Designing a minibinder against bacterial glycerol-3-phosphate cytidylyltransferase

The target, glycerol-3-phosphate cytidylyltransferase: MKRVLTYGTFDLLHIGHINLLRRAKELGDYLIVGLSTDSFNEIKKKESYHSFENRKVILESIKFVDKVIPENTWEQKVEDVQKLKIDLFVMGDDWKGHFDFLKEYCEVIYLPRTKGVSTTKIKTDIDEK

The starting binder, 87 residues in three helices: GEEEEELLAELFGLMYIVRSLIRKVYKKNKNDPKKAKKLKKEYDEVADLFSKYESDIKDKGYSDPAEIKKIINDLTKQIKELKKELQ

Here is the predicted structure of the unmutated complex.
Amino acid sequence: MKRVLTYGTFDLLHIGHINLLRRAKELGDYLIVGLSTDSFNEIKKKESYHSFENRKVILESIKFVDKVIPENTWEQKVEDVQKLKIDLFVMGDDWKGHFDFLKEYCEVIYLPRTKGVSTTKIKTDIDEK
Amino acid sequence: GEEEEELLAELFGLMYIVRSLIRKVYKKNKNDPKKAKKLKKEYDEVADLFSKYESDIKDKGYSDPAEIKKIINDLTKQIKELKKELQ
């Protein structure tokens, strides 16, 4: 069984999120998503519209997602890859190169973004109406 | 913004790996007091660096990307040297 891990906030889900999750699942058999908690987002100086609990329920409803775990710390990715016996670590290509330090533990793949879609753009478009 | 988060994720990941490797090399060289003392100092320096950036993010909300890139390069070199010690 090929175990796949990806991370993100996954707030205000859009087709770009779905494409990423689908492609990550297609690369393996079991997709685990590390979901940034509200307290970790606060540490990162990020805001989300939906609470962690709501984002988790929404994410667990997606057929490509097999398991959701909380992301609480900067260093958790190294621990998770080892403890969960991850074969494939997947992120969007805006992160390209930044997780190469994980290559000694698992394969690292960066997937291209879906053009013209982002949570920021959606928020901006709504505010302008 | 986004560049800062990418660099910080990398930085914290590397600091974790360096400390893990130092512990392994320390265990291998426990009977060499001079080397053990050097490794403990290196461990403490990375731990202090970790605390500094964790505190700076909490208090100031950002860090200098150029400084972070330099530290990433230094940690990458340190990882390479520590791995040679374990061979």

The target site is mostly helical. Its nonpolar surface includes Trp74, Val78, Trp95, Phe99, Phe101 and Tyr105, alongside His98, the basic Lys44 and Lys46, and the acidic Glu75, Glu79, Asp94 and Glu104. The binder meets it mainly through helix 1. None of these binders has been made or tested; structures and binding effects alike are predictions. Each mutant is compared with the parent sequence, meaning the best design so far.

We begin with E10Y/K27D/E45K. Binder Glu10, in helix 1, hydrogen bonds to target His98 and rests against Phe101; the other two positions have no steady contact. The mutant scores far below the parent sequence. No reliable binding arrangement is predicted, and the three effects cannot be separated.

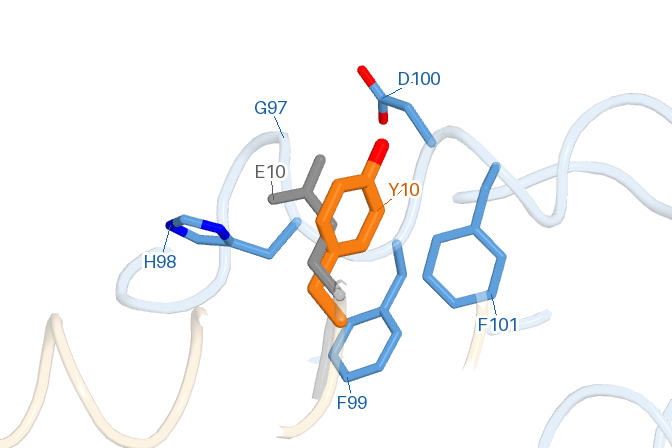
E10Y near target His98 and Phe101, with the old side chain gray, the new one orange and target residues blue. Each close-up shows one of several predicted models, with close polar atoms joined by dashes; a bond that most other predictions lack is treated as absent in the text.

E10Q alone exchanges that partner of target His98 for an amide. Computed binding goes down sharply, leaving no dependable pose. Glutamine has nearly the same shape, so the charge may matter in this parent sequence.

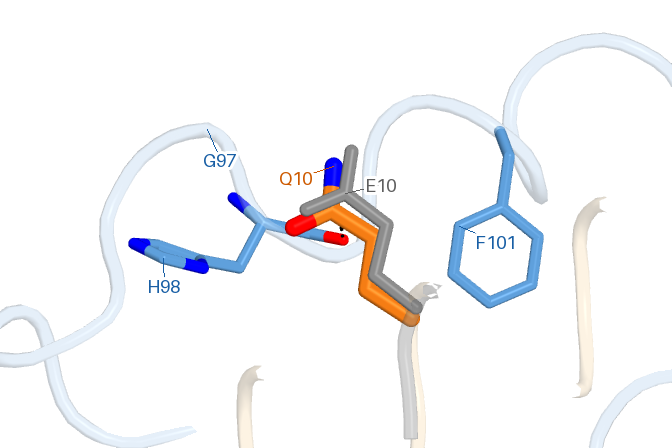
E10Q beside target Gly97, His98 and Phe101.

In E10R/F12L/K58I, the same glutamate changes along with binder Phe12, which lies against target Trp74, and binder Lys58, which grazes target Lys45. This mutant scores far lower and cannot be placed with confidence. Charge reversal and loss of an aromatic ring are both plausible causes.

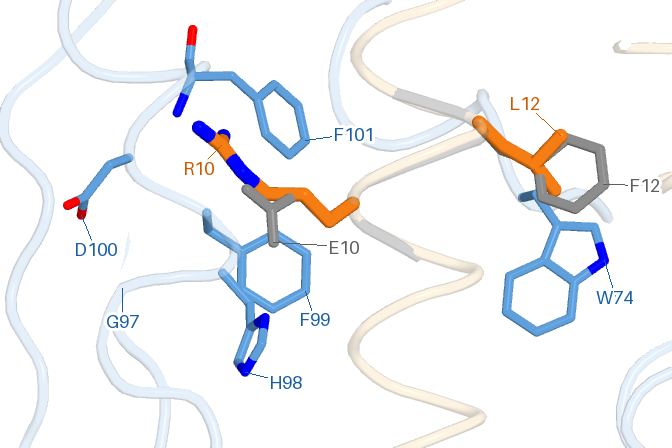
E10R and F12L with target Trp74, His98 and Phe101.

A9M/F12E alters two helix 1 neighbours of target Trp74; the alanine also touches target Phe99. Predicted binding falls steeply, and the complex becomes uncertain. Methionine may crowd a tight space, while glutamate brings charge to an aromatic contact.

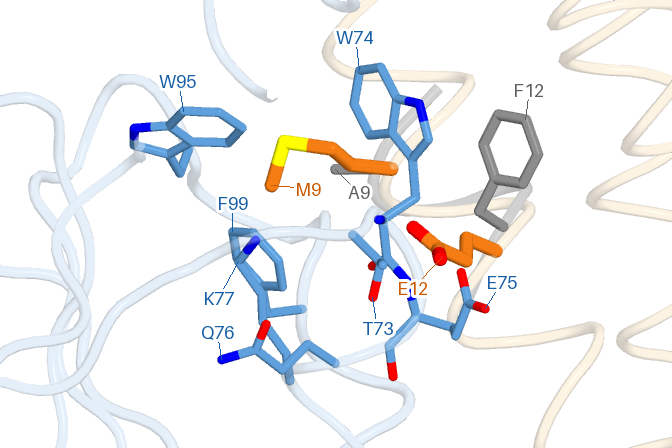
A9M and F12E near target Trp74, Glu75 and Phe99.

Next comes E10H/G13M/L14F. Beyond the Glu10 position, binder Gly13 brushes target Val78 and Phe101, and binder Leu14 leans on that phenylalanine. The result scores far below the parent sequence, without a convincing pose. The added bulk could hold helix 1 away from the surface.

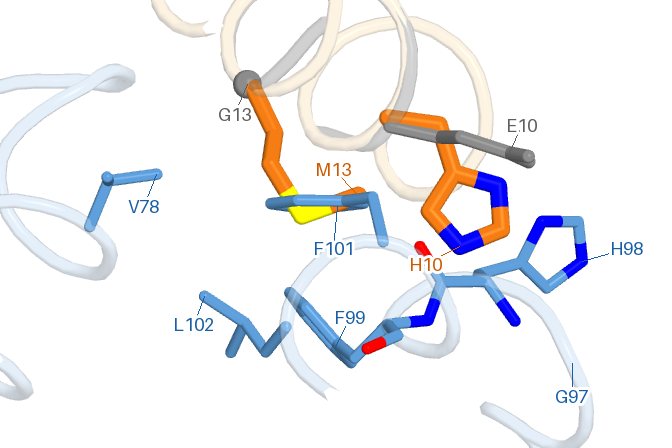
E10H and G13M among target Val78, His98 and Phe101.

K83Y replaces a helix 3 lysine that forms a salt bridge with target Glu104. Computed binding goes far down, and no trustworthy complex emerges. Tyrosine cannot supply the positive charge, which suggests that the ion pair helps position the starting binder.

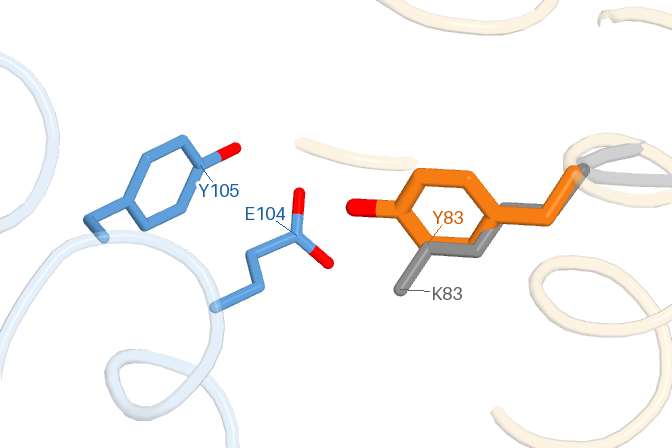
K83Y beside target Glu104 and Tyr105.

L8K/E10G/K83M changes binder residues that touch target Trp74, His98 and Glu104, respectively. It scores much lower, with its placement unresolved. A lost nonpolar contact, a helix-weakening glycine and a missing salt bridge could each contribute.

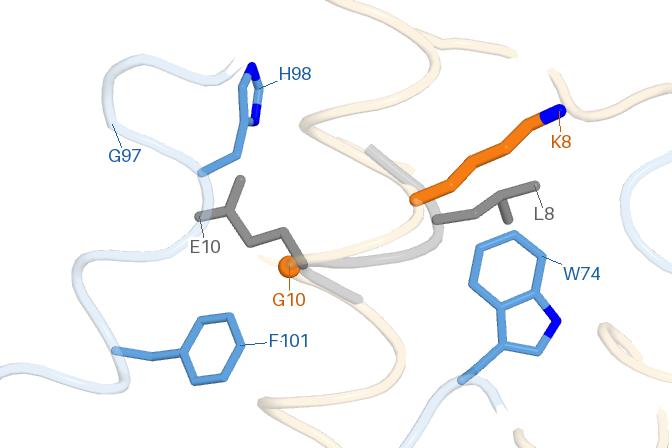
E10G and L8K with target Trp74, His98 and Phe101.

E5W acts near the start of helix 1, where binder Glu5 pairs with target Lys44 and Lys46 and touches Trp74 and Trp95. Predicted binding drops heavily, and the binder finds no clear position. A large neutral ring probably cannot stand in for those salt bridges, despite the aromatic neighbours.

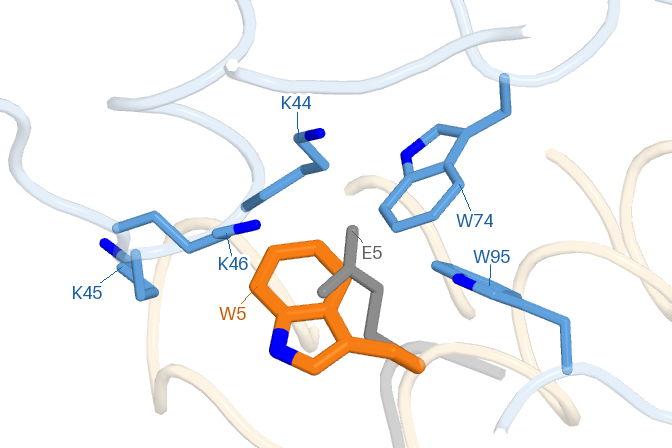
E5W among target Lys44, Lys46, Trp74 and Trp95.

Consider L7T/L8W/F12Y. Binder Leu7 only skims target His98, whereas binder Leu8 and Phe12 both sit against target Trp74. The mutant scores far below the parent sequence and lacks a reliable pose. Enlarging both partners of the tryptophan may spoil their fit.

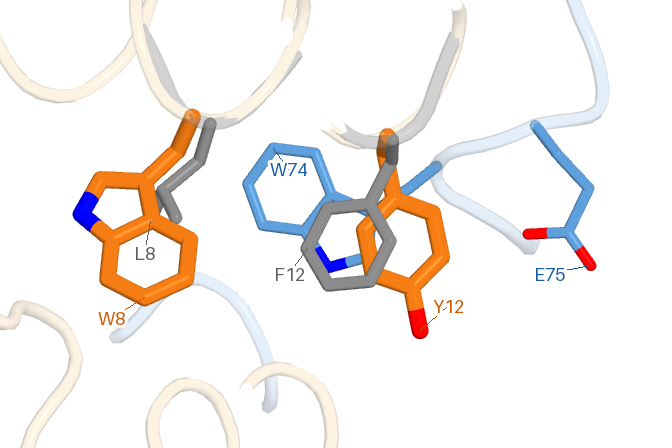
F12Y and L8W beside target Trp74 and Glu75.

G1S/E10K/Y16Q changes the binder's free first residue, its Glu10 contact with target His98, and its Tyr16, which lies across target Glu75, Val78 and Glu79. Computed binding goes down. The binder sits differently: Ser1 and Lys10 have no steady partners, and Gln16 meets target Trp74, Glu75 and Phe101. Losing the histidine contact may encourage the shift.

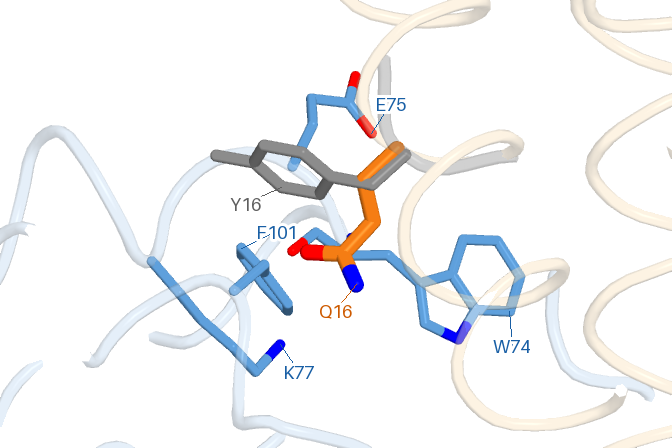
Y16Q with target Trp74, Glu75 and Phe101.

E6K reverses the charge of binder Glu6, which touches target Trp95 and His98 and lies close to the similarly charged Asp94. This mutant scores far above the parent sequence and takes its place. Lys6 keeps both ring contacts, forms a salt bridge with target Asp94 and hydrogen bonds to its backbone. Turning repulsion into attraction likely explains the gain, even though binder Tyr16 loses contact with target Glu79.

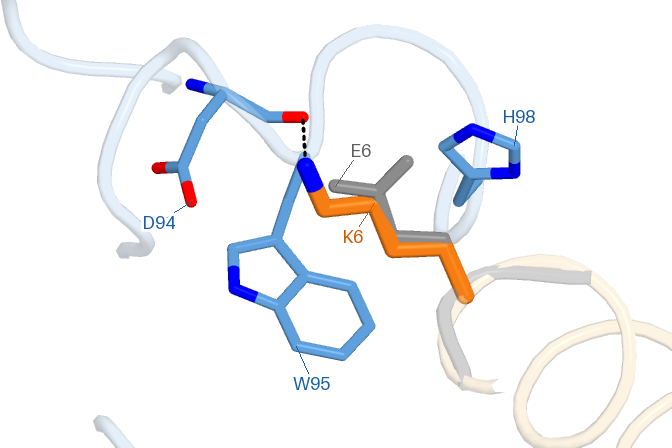
E6K beside target Asp94, Trp95 and His98.

On this background, E5W/Y16F replaces the glutamate paired with target Lys44 and Lys46 and the tyrosine resting on target Glu75 and Val78. Computed binding goes down steeply, with no credible pose. As with E5W alone, the lost salt bridges are a likely cause, though Y16F may contribute.

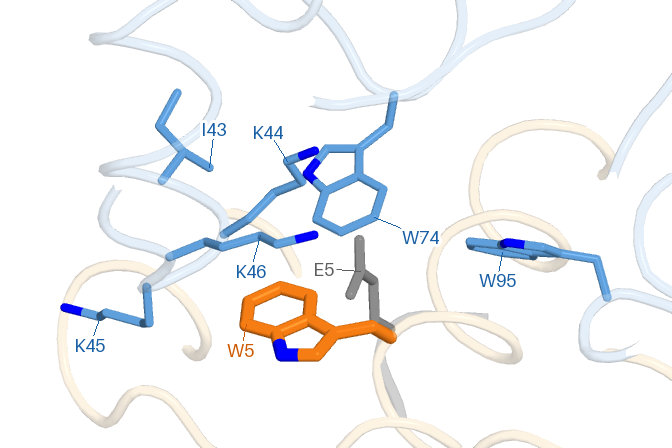
E5W near target Lys44, Lys46 and Trp95.

I17V/I79K shortens binder Ile17, which touches target Val78, Phe101 and Tyr105, and puts a charge at binder Ile79, a helix 3 residue with no steady contact. The mutant scores higher and becomes the parent sequence. Val17 keeps the same neighbours, while Lys79 forms a salt bridge with target Glu104, against which binder Lys83 now also packs. The new ion pair is a plausible source of the gain, but neither replacement is tried alone.

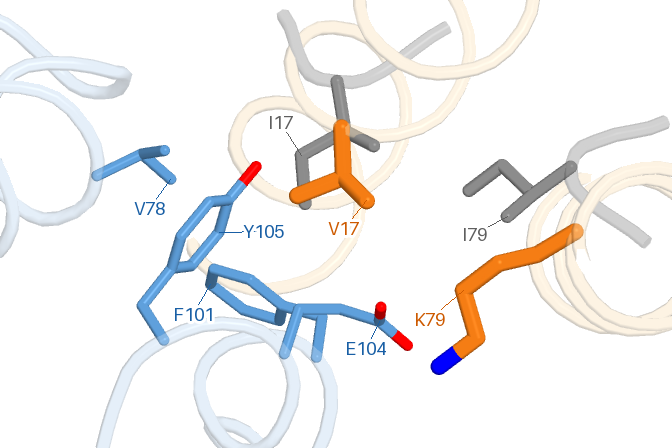
I17V and I79K with target Val78, Phe101, Glu104 and Tyr105.

E5N/K6R alters adjacent binder residues, one bridging to target Lys44 and Lys46, the other to target Asp94. Predicted binding goes far down. In a changed pose, Asn5 just reaches target His98 and Arg6 has no lasting contact. Keeping a positive charge at position 6 is apparently not enough when the neighbouring acid is removed.

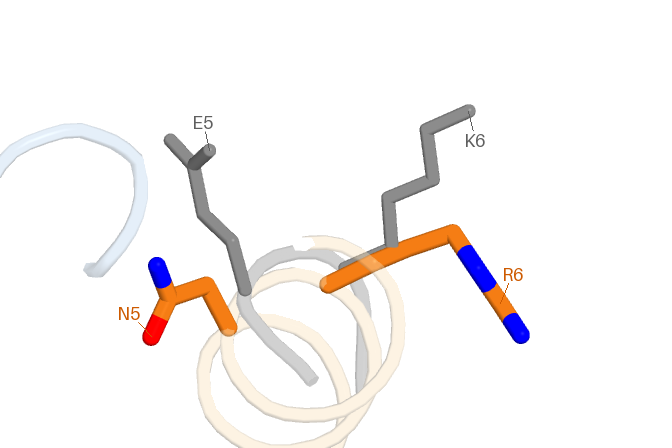
Close-up of the binder replacements E5N and K6R.

F50V/E54H/T76E involves helices 2 and 3. Binder Phe50 rests on target Glu75, while binder Glu54 and Thr76 have no steady partners. It scores above the parent sequence, and all three replacements carry forward. His54 lies against target Trp74 and hydrogen bonds to Glu75, which Val50 now scarcely reaches; binder Glu76 stays free. In helix 1, Phe12 gains contact with target Glu75, while Ala9, Tyr16 and Val17 lose target Trp74, Glu75 and Val78, respectively. The histidine's contacts may outweigh these losses, although its effect is not isolated.

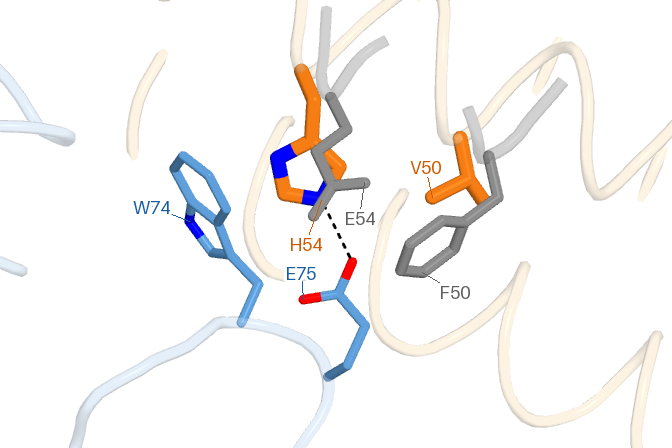
E54H and F50V beside target Trp74 and Glu75.

F12I puts a branched side chain in place of the binder ring that touches target Trp74 and Glu75. Computed binding goes down by a large margin. Ile12 has the same neighbours, so the contacts alone do not explain this. A flat phenyl ring may simply fit the tryptophan better.

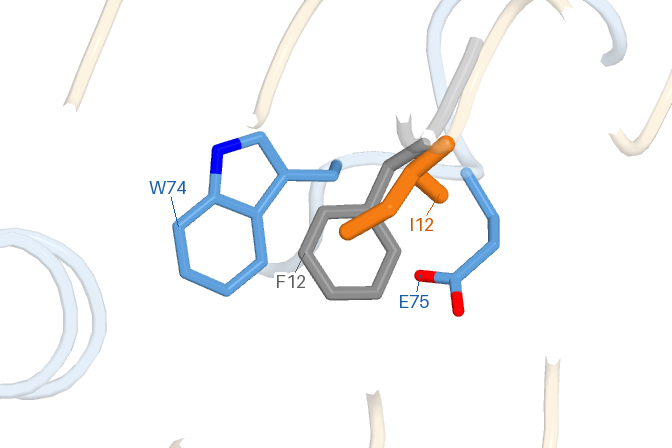
F12I with target Trp74 and Glu75.

In E10Q/Y16E/R23K, the old glutamate hydrogen bonds to target His98, the tyrosine touches target Val78, and the arginine has no steady contact. The mutant scores about level with the parent sequence, which is retained. Gln10 preserves the hydrogen bond, Glu16 meets target Glu75 and Val78, and Lys23 stays free. Recall how costly E10Q is in the starting binder. Contacts acquired since may make that charge dispensable, or the accompanying replacements may compensate.

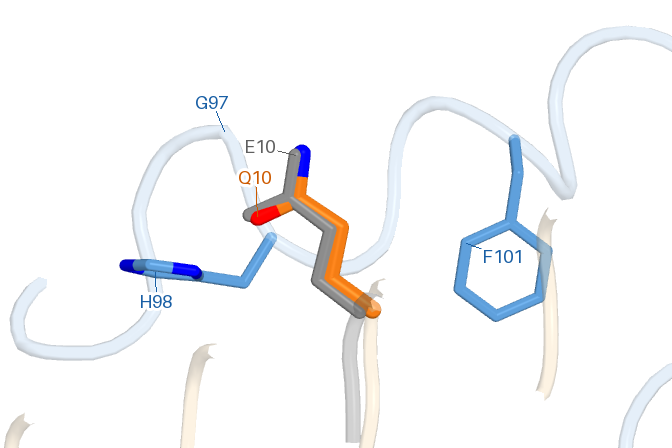
E10Q near target Gly97, His98 and Phe101.

R19K exchanges one basic residue for another at a helix 1 position with no steady target contact. Predicted binding is essentially unchanged, and the parent sequence stays. Lys19 also lacks a partner, which probably explains the tolerance, although binder Lys6 picks up packing against target Asp94.

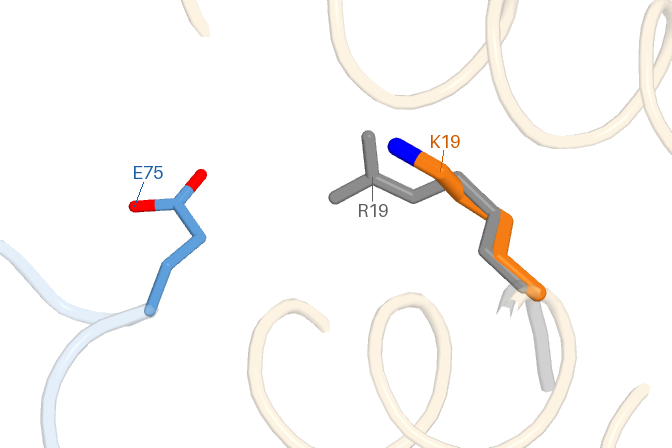
R19K with target Glu75.

The best design carries E6K/I17V/F50V/E54H/T76E/I79K. It scores far above the starting binder, and its interface is predicted with confidence.

Its sequence: GEEEEKLLAELFGLMYVVRSLIRKVYKKNKNDPKKAKKLKKEYDEVADLVSKYHSDIKDKGYSDPAEIKKIINDLEKQKKELKKELQ

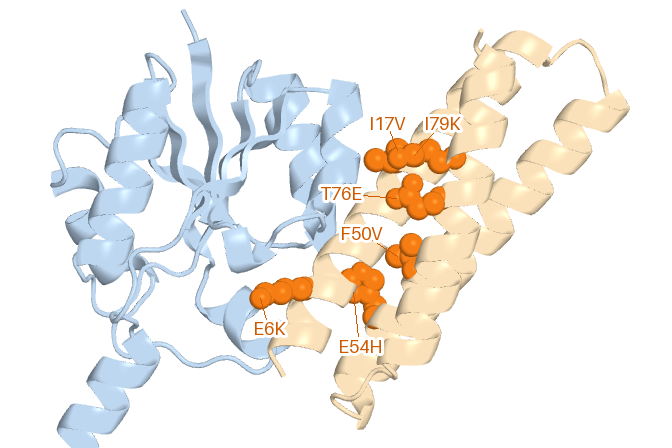
The whole final complex, with the target pale blue, the binder pale orange and side chains that differ from the start as orange spheres.

The predictions favor a binder whose first helix matches the local charges: glutamate at position 5 for target Lys46, and lysine at position 6 for target Asp94, both also lying against Trp95. Around target Trp74 they favor binder Leu8, Ile57 and especially Phe12, joined by His54, which also hydrogen bonds to target Glu75. Small nonpolar Ala9 and Val17 meet target Phe99 and Phe101, Tyr16 covers target Val78, and position 10 supplies a hydrogen bond to target His98, with glutamate the safer choice. Lysines on helix 3 facing target Glu104 appear useful in earlier designs, though their salt bridges are not among the final model's steady contacts.

The same predictions argue against an acid at position 6, a neutral residue at position 5, and trading the Phe12 ring for isoleucine. More tentatively, since those replacements come in groups, they also discourage extra bulk at binder positions 8, 9 and 13, where helix 1 lies close to the target's aromatic surface.